# Mutating a minibinder against a MarR family regulator

The target was a MarR family DNA-binding transcriptional regulator from Pseudonocardiaceae.

Target sequence: MPSKPEDDEIVSWWGLVIEGYLATQDKLMSEIAERFGLAPATFDILLRLIRTSEHRMPMTQLAREAALSSGGFTKVADRMVAADLICRVPSPDDRRVTFAELTTHGTEVAEKAREACAEILRRIVLAPLGPSASTALADAMRALRAANSE

Starting binder sequence: MSYYRQQASIAYGLARYLLEVAEKNGHPRLGEAREVYDYLKRVLENADEDDEALYHKALRRAIKFFPKMWQ

Every structure and outcome here is a computed prediction, presumably a reasonable guess, and none was measured.

## Helices 1 and 3 of the binder

In round 1, H56->N appeared to compromise predicted binding severely. H56, on the binder's helix 3, had hydrogen bonded to the target's D26. Asparagine can also donate a hydrogen bond, but it is shorter and may have failed to reach. The mutant could not be placed reliably on the target, so that remained an inference, and the starting sequence stayed as the working design.

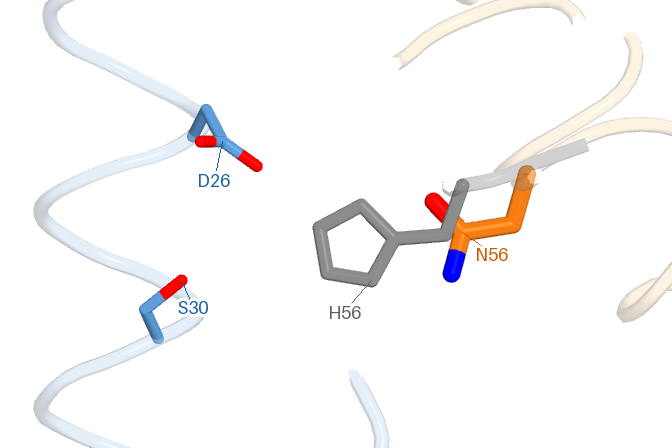
H56->N beside target D26 and S30, with the old side chain in gray, the new one in orange and target residues in blue. Only one of the repeated predictions is pictured each time, with dashes for its possible hydrogen bonds; the text goes by what most predictions agree on, which may be fewer bonds.

For the Y17->L/I63->T variant in round 2, predicted affinity declined. On helix 1, Y17 had rested against target V11 and hydrogen bonded to S12, while I63 on helix 3 had covered target L22, A23 and D26. Leucine lacks tyrosine's hydroxyl, and threonine offers less nonpolar surface than isoleucine. Either loss could have mattered, and there was no trustworthy complex to inspect.

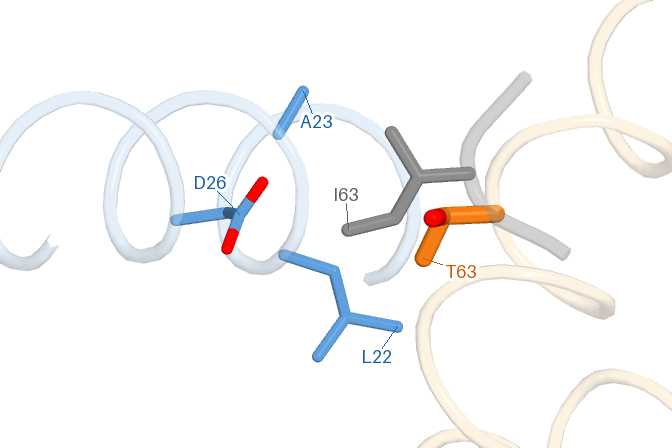
I63->T with target L22, A23 and D26.

The round 3 binder, bearing M1->I/L14->F, was predicted to engage the target far less tightly than the working design. The binder's M1 had only grazed target L68 and S69, whereas L14 on helix 1 had sat against target G15, I18 and E19. A glycine leaves a shallow hollow on a helix, and phenylalanine may have fitted this one poorly. The binding mode was uncertain, though, and neither mutation was isolated.

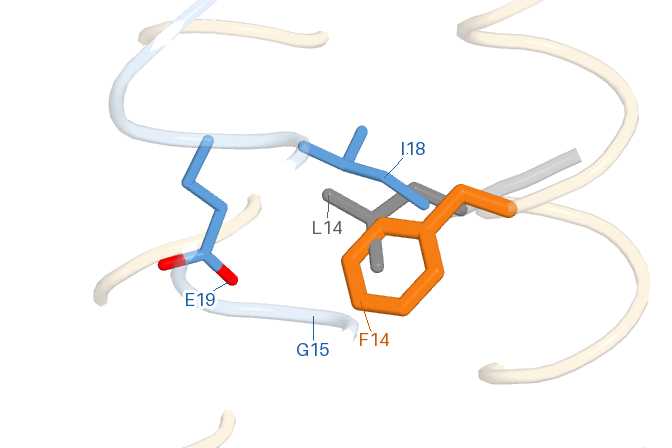
L14->F with target G15, I18 and E19.

In round 4, Y3->W/K24->A greatly weakened modelled binding. These residues lay at opposite ends of helix 1. Y3 had hydrogen bonded to target Q25 and leaned on M29 and P40, and K24 had formed a salt bridge with target D8. No convincing complex emerged, but trading a hydroxyl for a larger ring and removing a positive charge could have loosened either end.

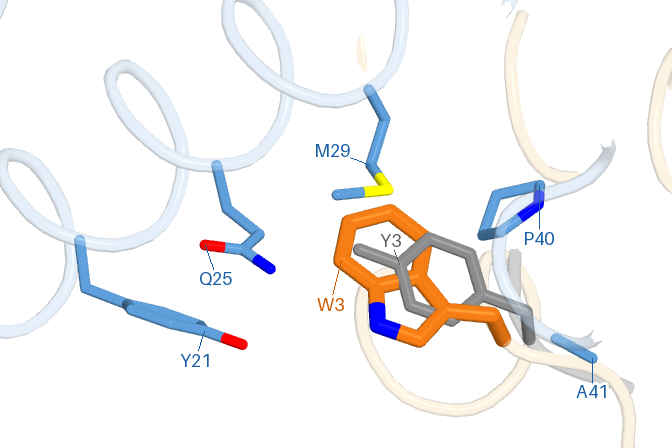
Y3->W among target Y21, Q25, M29, P40 and A41.

## The patch around target L22

Round 5 tried I63->N alone, which appeared to compromise binding in the predictions. Isoleucine's branched hydrocarbon had lain across target L22, A23 and D26. Asparagine is similar in size, but its amide is costly to bury without hydrogen bond partners. The mutant's placement was unclear, yet the loss suggested that this spot needed a nonpolar side chain.

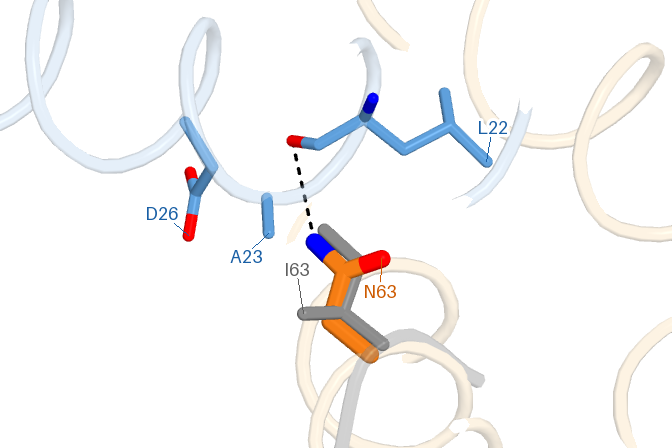
I63->N with target L22, A23 and D26.

For I63->W/F66->W in round 6, computed affinity fell steeply. Binder F66 had contacted target E19, about one helical turn from where I63 met the L22 patch. Both replacements were hydrophobic, so bulk was the likelier problem: two indoles may have held helix 3 away from the target. Their individual effects could not be separated, and their contacts were unresolved.

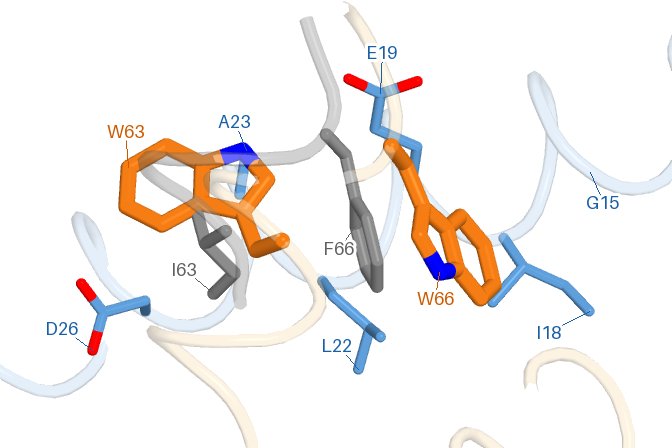
I63->W/F66->W with target G15, I18, E19, L22, A23 and D26.

With I63->R in round 7, the binder was expected to hold the target less tightly than the working design did. Since I63 had touched target D26, a salt bridge from arginine was conceivable, but no dependable structure supported one. Presumably a long, charged side chain was a poor substitute for compact packing against target L22 and A23.

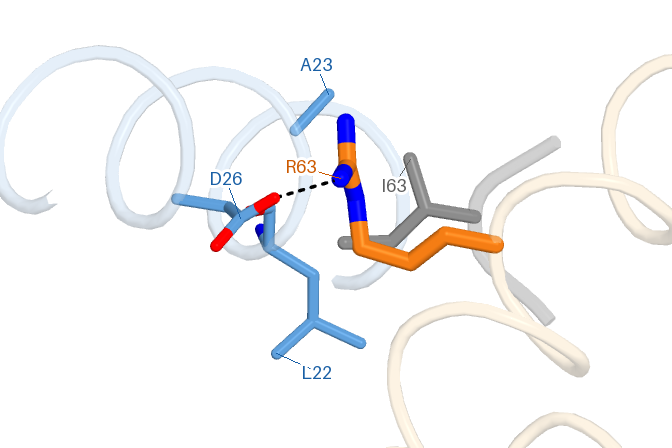
I63->R with target L22, A23 and D26.

In round 8, L59->Y sharply weakened predicted binding. L59, one turn before I63 on the binder's helix 3, had also touched target L22. Tyrosine is longer and more rigid, and it may have found no room between the helices. The prediction did not settle on a bound arrangement in which to check this.

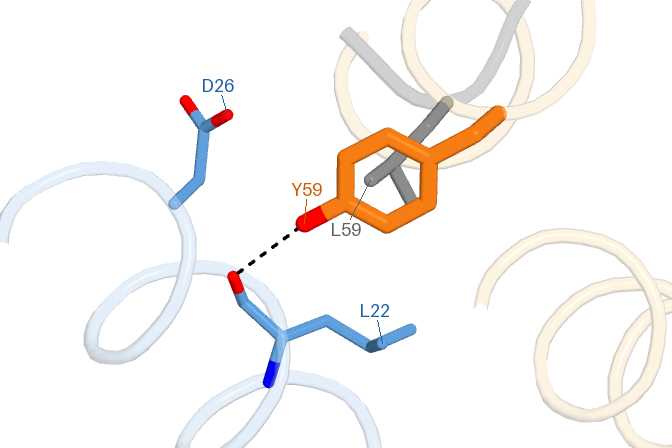
L59->Y beside target L22 and D26.

## The acidic sites at target D8 and D26

Going by the predictions, K24->N in round 9 appeared to compromise binding. The binder's lysine had paired with target D8, and a short, neutral asparagine cannot make that salt bridge. Although the new contacts were uncertain, this single mutation suggested that length or charge was useful at the end of helix 1.

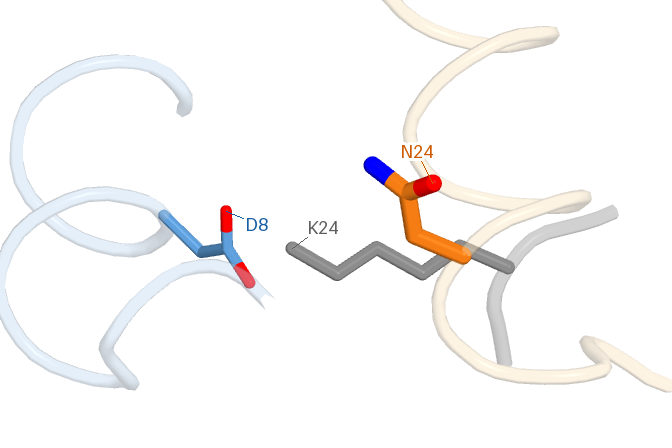
K24->N near target D8.

For the H56->F variant in round 10, modelled affinity declined. Phenylalanine kept a ring but had no donor for the hydrogen bond to target D26, and it gave no reliable complex. The penalty was smaller than with asparagine, so histidine may have contributed through its ring shape as well as its polarity.

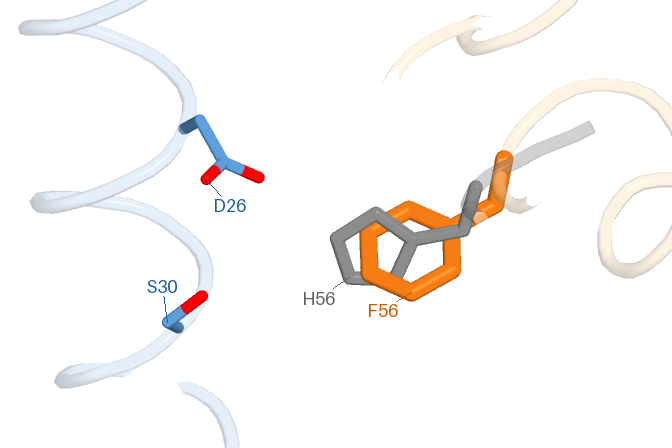
H56->F beside target D26 and S30.

The binder bearing Y17->F/K24->M in round 11 was predicted to engage the target much less tightly than the working design. Both mutations roughly preserved shape while deleting a polar group: the hydroxyl that had bonded to target S12 and the amine that had paired with target D8. This hinted that shape alone was insufficient here, although the binder's position was uncertain and neither mutation could be singled out.

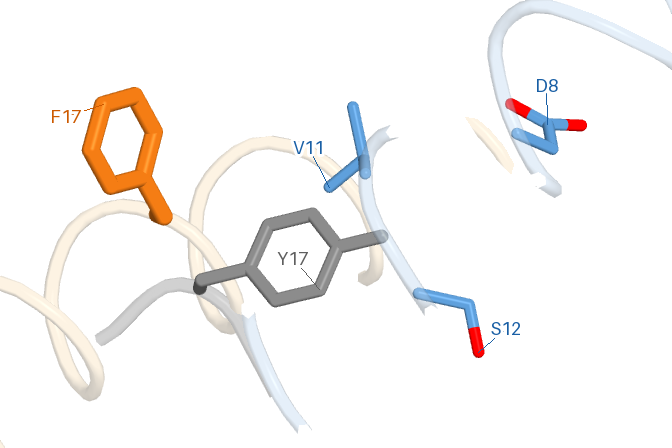
Y17->F with target D8, V11 and S12.

## Along the target helix from G15 to S30

In round 12, I10->Y weakened computed binding. I10 had reached target L22 from the binder's helix 1, sharing that residue with L59 and I63. No credible placement showed where the tyrosine went, but crowding seemed plausible, as it had when tyrosine replaced L59.

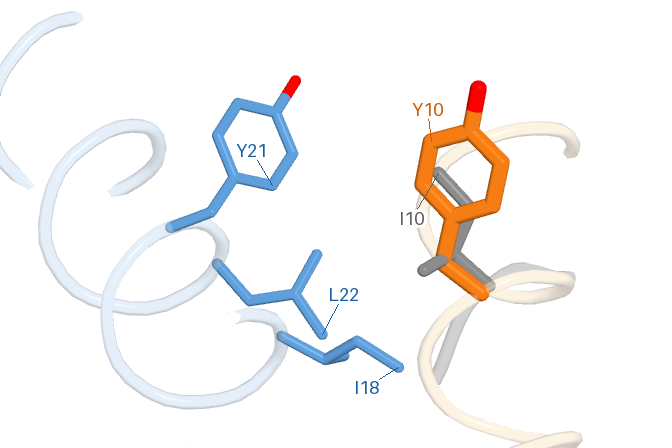
I10->Y with target I18, Y21 and L22.

In round 13, L14->H appeared to boost predicted binding. Histidine kept leucine's contacts with target G15, I18 and E19 and added a hydrogen bond to E19. Its compact ring probably filled the hollow while giving the neighboring carboxylate a partner, which neither leucine nor phenylalanine could offer. L14->H was the first mutation carried into the working design.

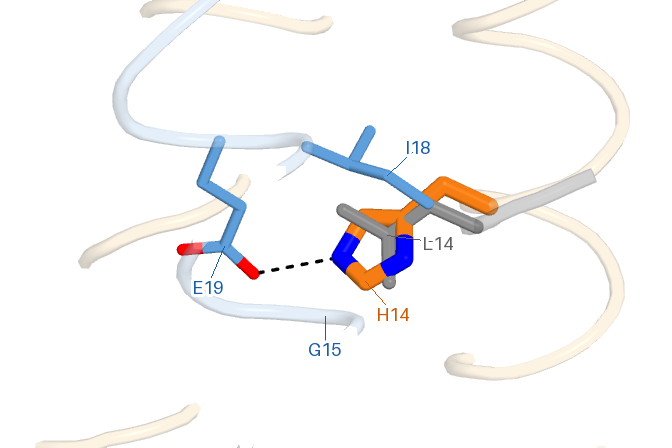
L14->H with target G15, I18 and E19.

For the R60->Q variant in round 14, predicted affinity improved. On the binder's helix 3, R60 had made a salt bridge with target D26 and a hydrogen bond to S30, whereas glutamine only hydrogen bonded to D26. The contacts alone did not explain the gain. A shorter, neutral side chain may have cost less to desolvate and hold still. R60->Q joined L14->H in the working design.

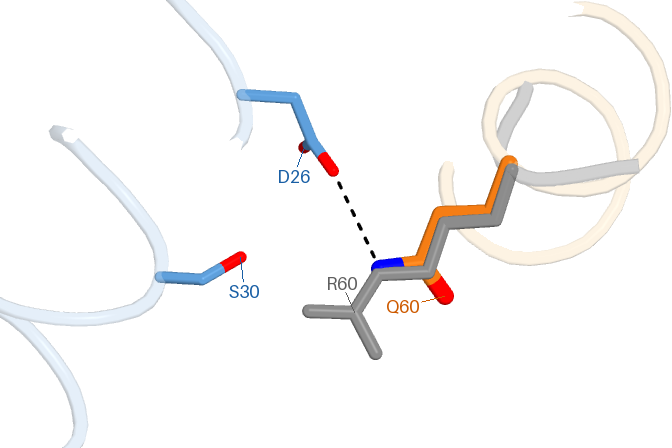
R60->Q beside target D26 and S30.

The round 15 binder, bearing Y4->H/L59->F, was modelled as engaging the target far less tightly than the updated working design. On helix 1, Y4 had rested on target P40, which histidine scarcely reached. On helix 3, L59 by then only brushed target L22 and D26, and phenylalanine made fuller contact with both.

Elsewhere, however, binder Q7 lost its packing against target Y21, and binder I63 lost target A23. The larger ring may have shifted the binder, or the smaller one may have loosened its hold near target P40. Better local packing had come with a poorer overall fit, and both mutations were dropped.

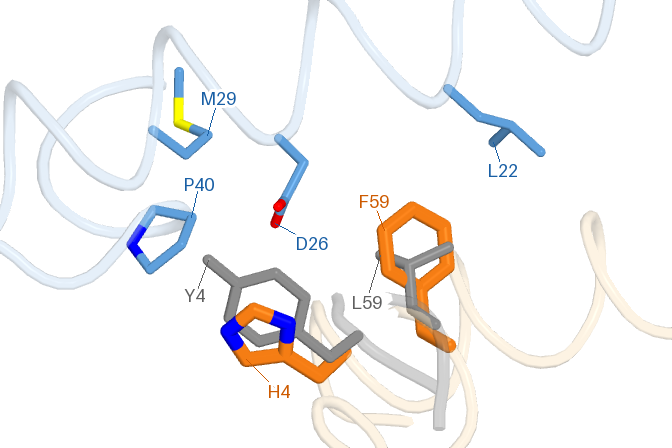
Y4->H/L59->F with target L22, D26, M29 and P40.

## The end of helix 1 and the adjoining loop

In round 16, K24->R had essentially no effect on predicted binding. In this working design, K24 had no persistent target contact, while arginine formed a salt bridge with target D8. An exposed ion pair competes with water, which may be why it added so little. The result fitted a preference for a long, positive side chain of either kind, and lysine stayed.

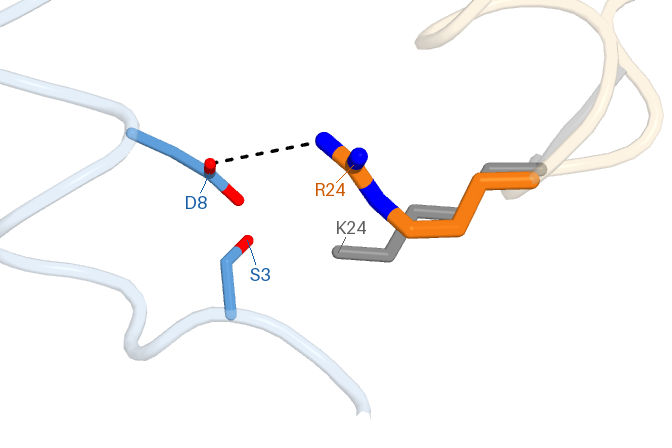
K24->R near target S3 and D8.

In round 17, E20->K/R29->Y appeared to boost binding in the predictions. Neither binder position, 20 on helix 1 or 29 in the following loop, made lasting contact with the target before or after, so the contacts offered no explanation. Replacing a negative charge might have suited the acidic target surface, or either mutation might have steadied the binder's fold. Both were kept, with no way to divide the credit.

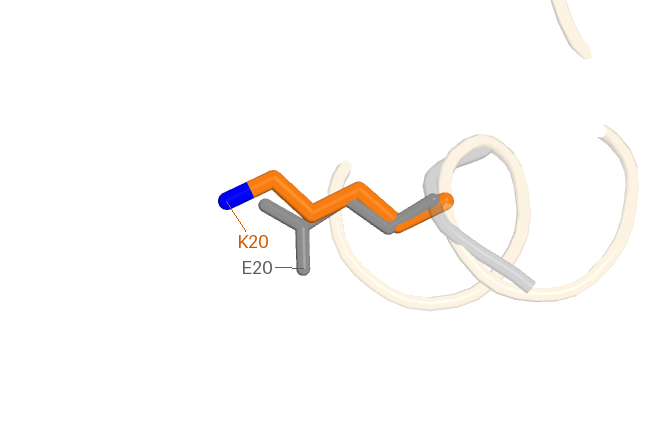
E20->K, with no target residue close enough to be drawn.

## The whole interface

The best design carried L14->H/E20->K/R29->Y/R60->Q. Its predicted binding was far better than that of the starting design, and its interface was modelled with confidence.

Final binder sequence: MSYYRQQASIAYGHARYLLKVAEKNGHPYLGEAREVYDYLKRVLENADEDDEALYHKALQRAIKFFPKMWQ

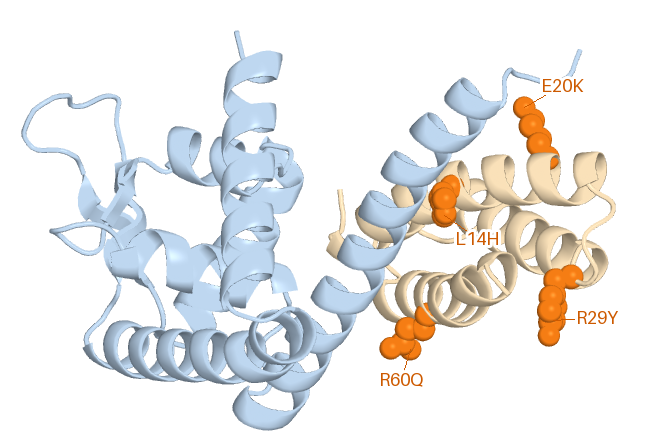
The final complex, with the target in pale blue, the binder in pale orange and side chains that differ from the start as orange spheres.

The predictions favored compact aliphatic side chains around target L22. Binder I10 and I63 supplied that packing, with L59 retained at its margin. Beside this patch, they favored moderately sized hydrogen bond donors facing the target's acids: binder H14 for E19, and binder H56 and Q60 for D26.

Aromatic and polar residues held the edges. Binder Y3 and Y4 covered target P40, with Y3 also bonding to target Q25, while binder Y17 lay against target V11. A long, positive residue suited binder position 24, where lysine again paired with target D8 in the final complex. Binder F66 and W70 met target E19, and W70 also covered target S12 and L16. Binder Q6, Q7 and D50 made polar contacts with the target's A67 backbone, Y21 and K75, respectively. Apart from K24, none of these edge residues was mutated alone, so their individual worth remained uncertain.

The predictions argued against polar or bulky aromatic replacements in the packing around target L22, against replacing binder H56 with asparagine or phenylalanine, and against stripping the polar groups from the ends of helix 1.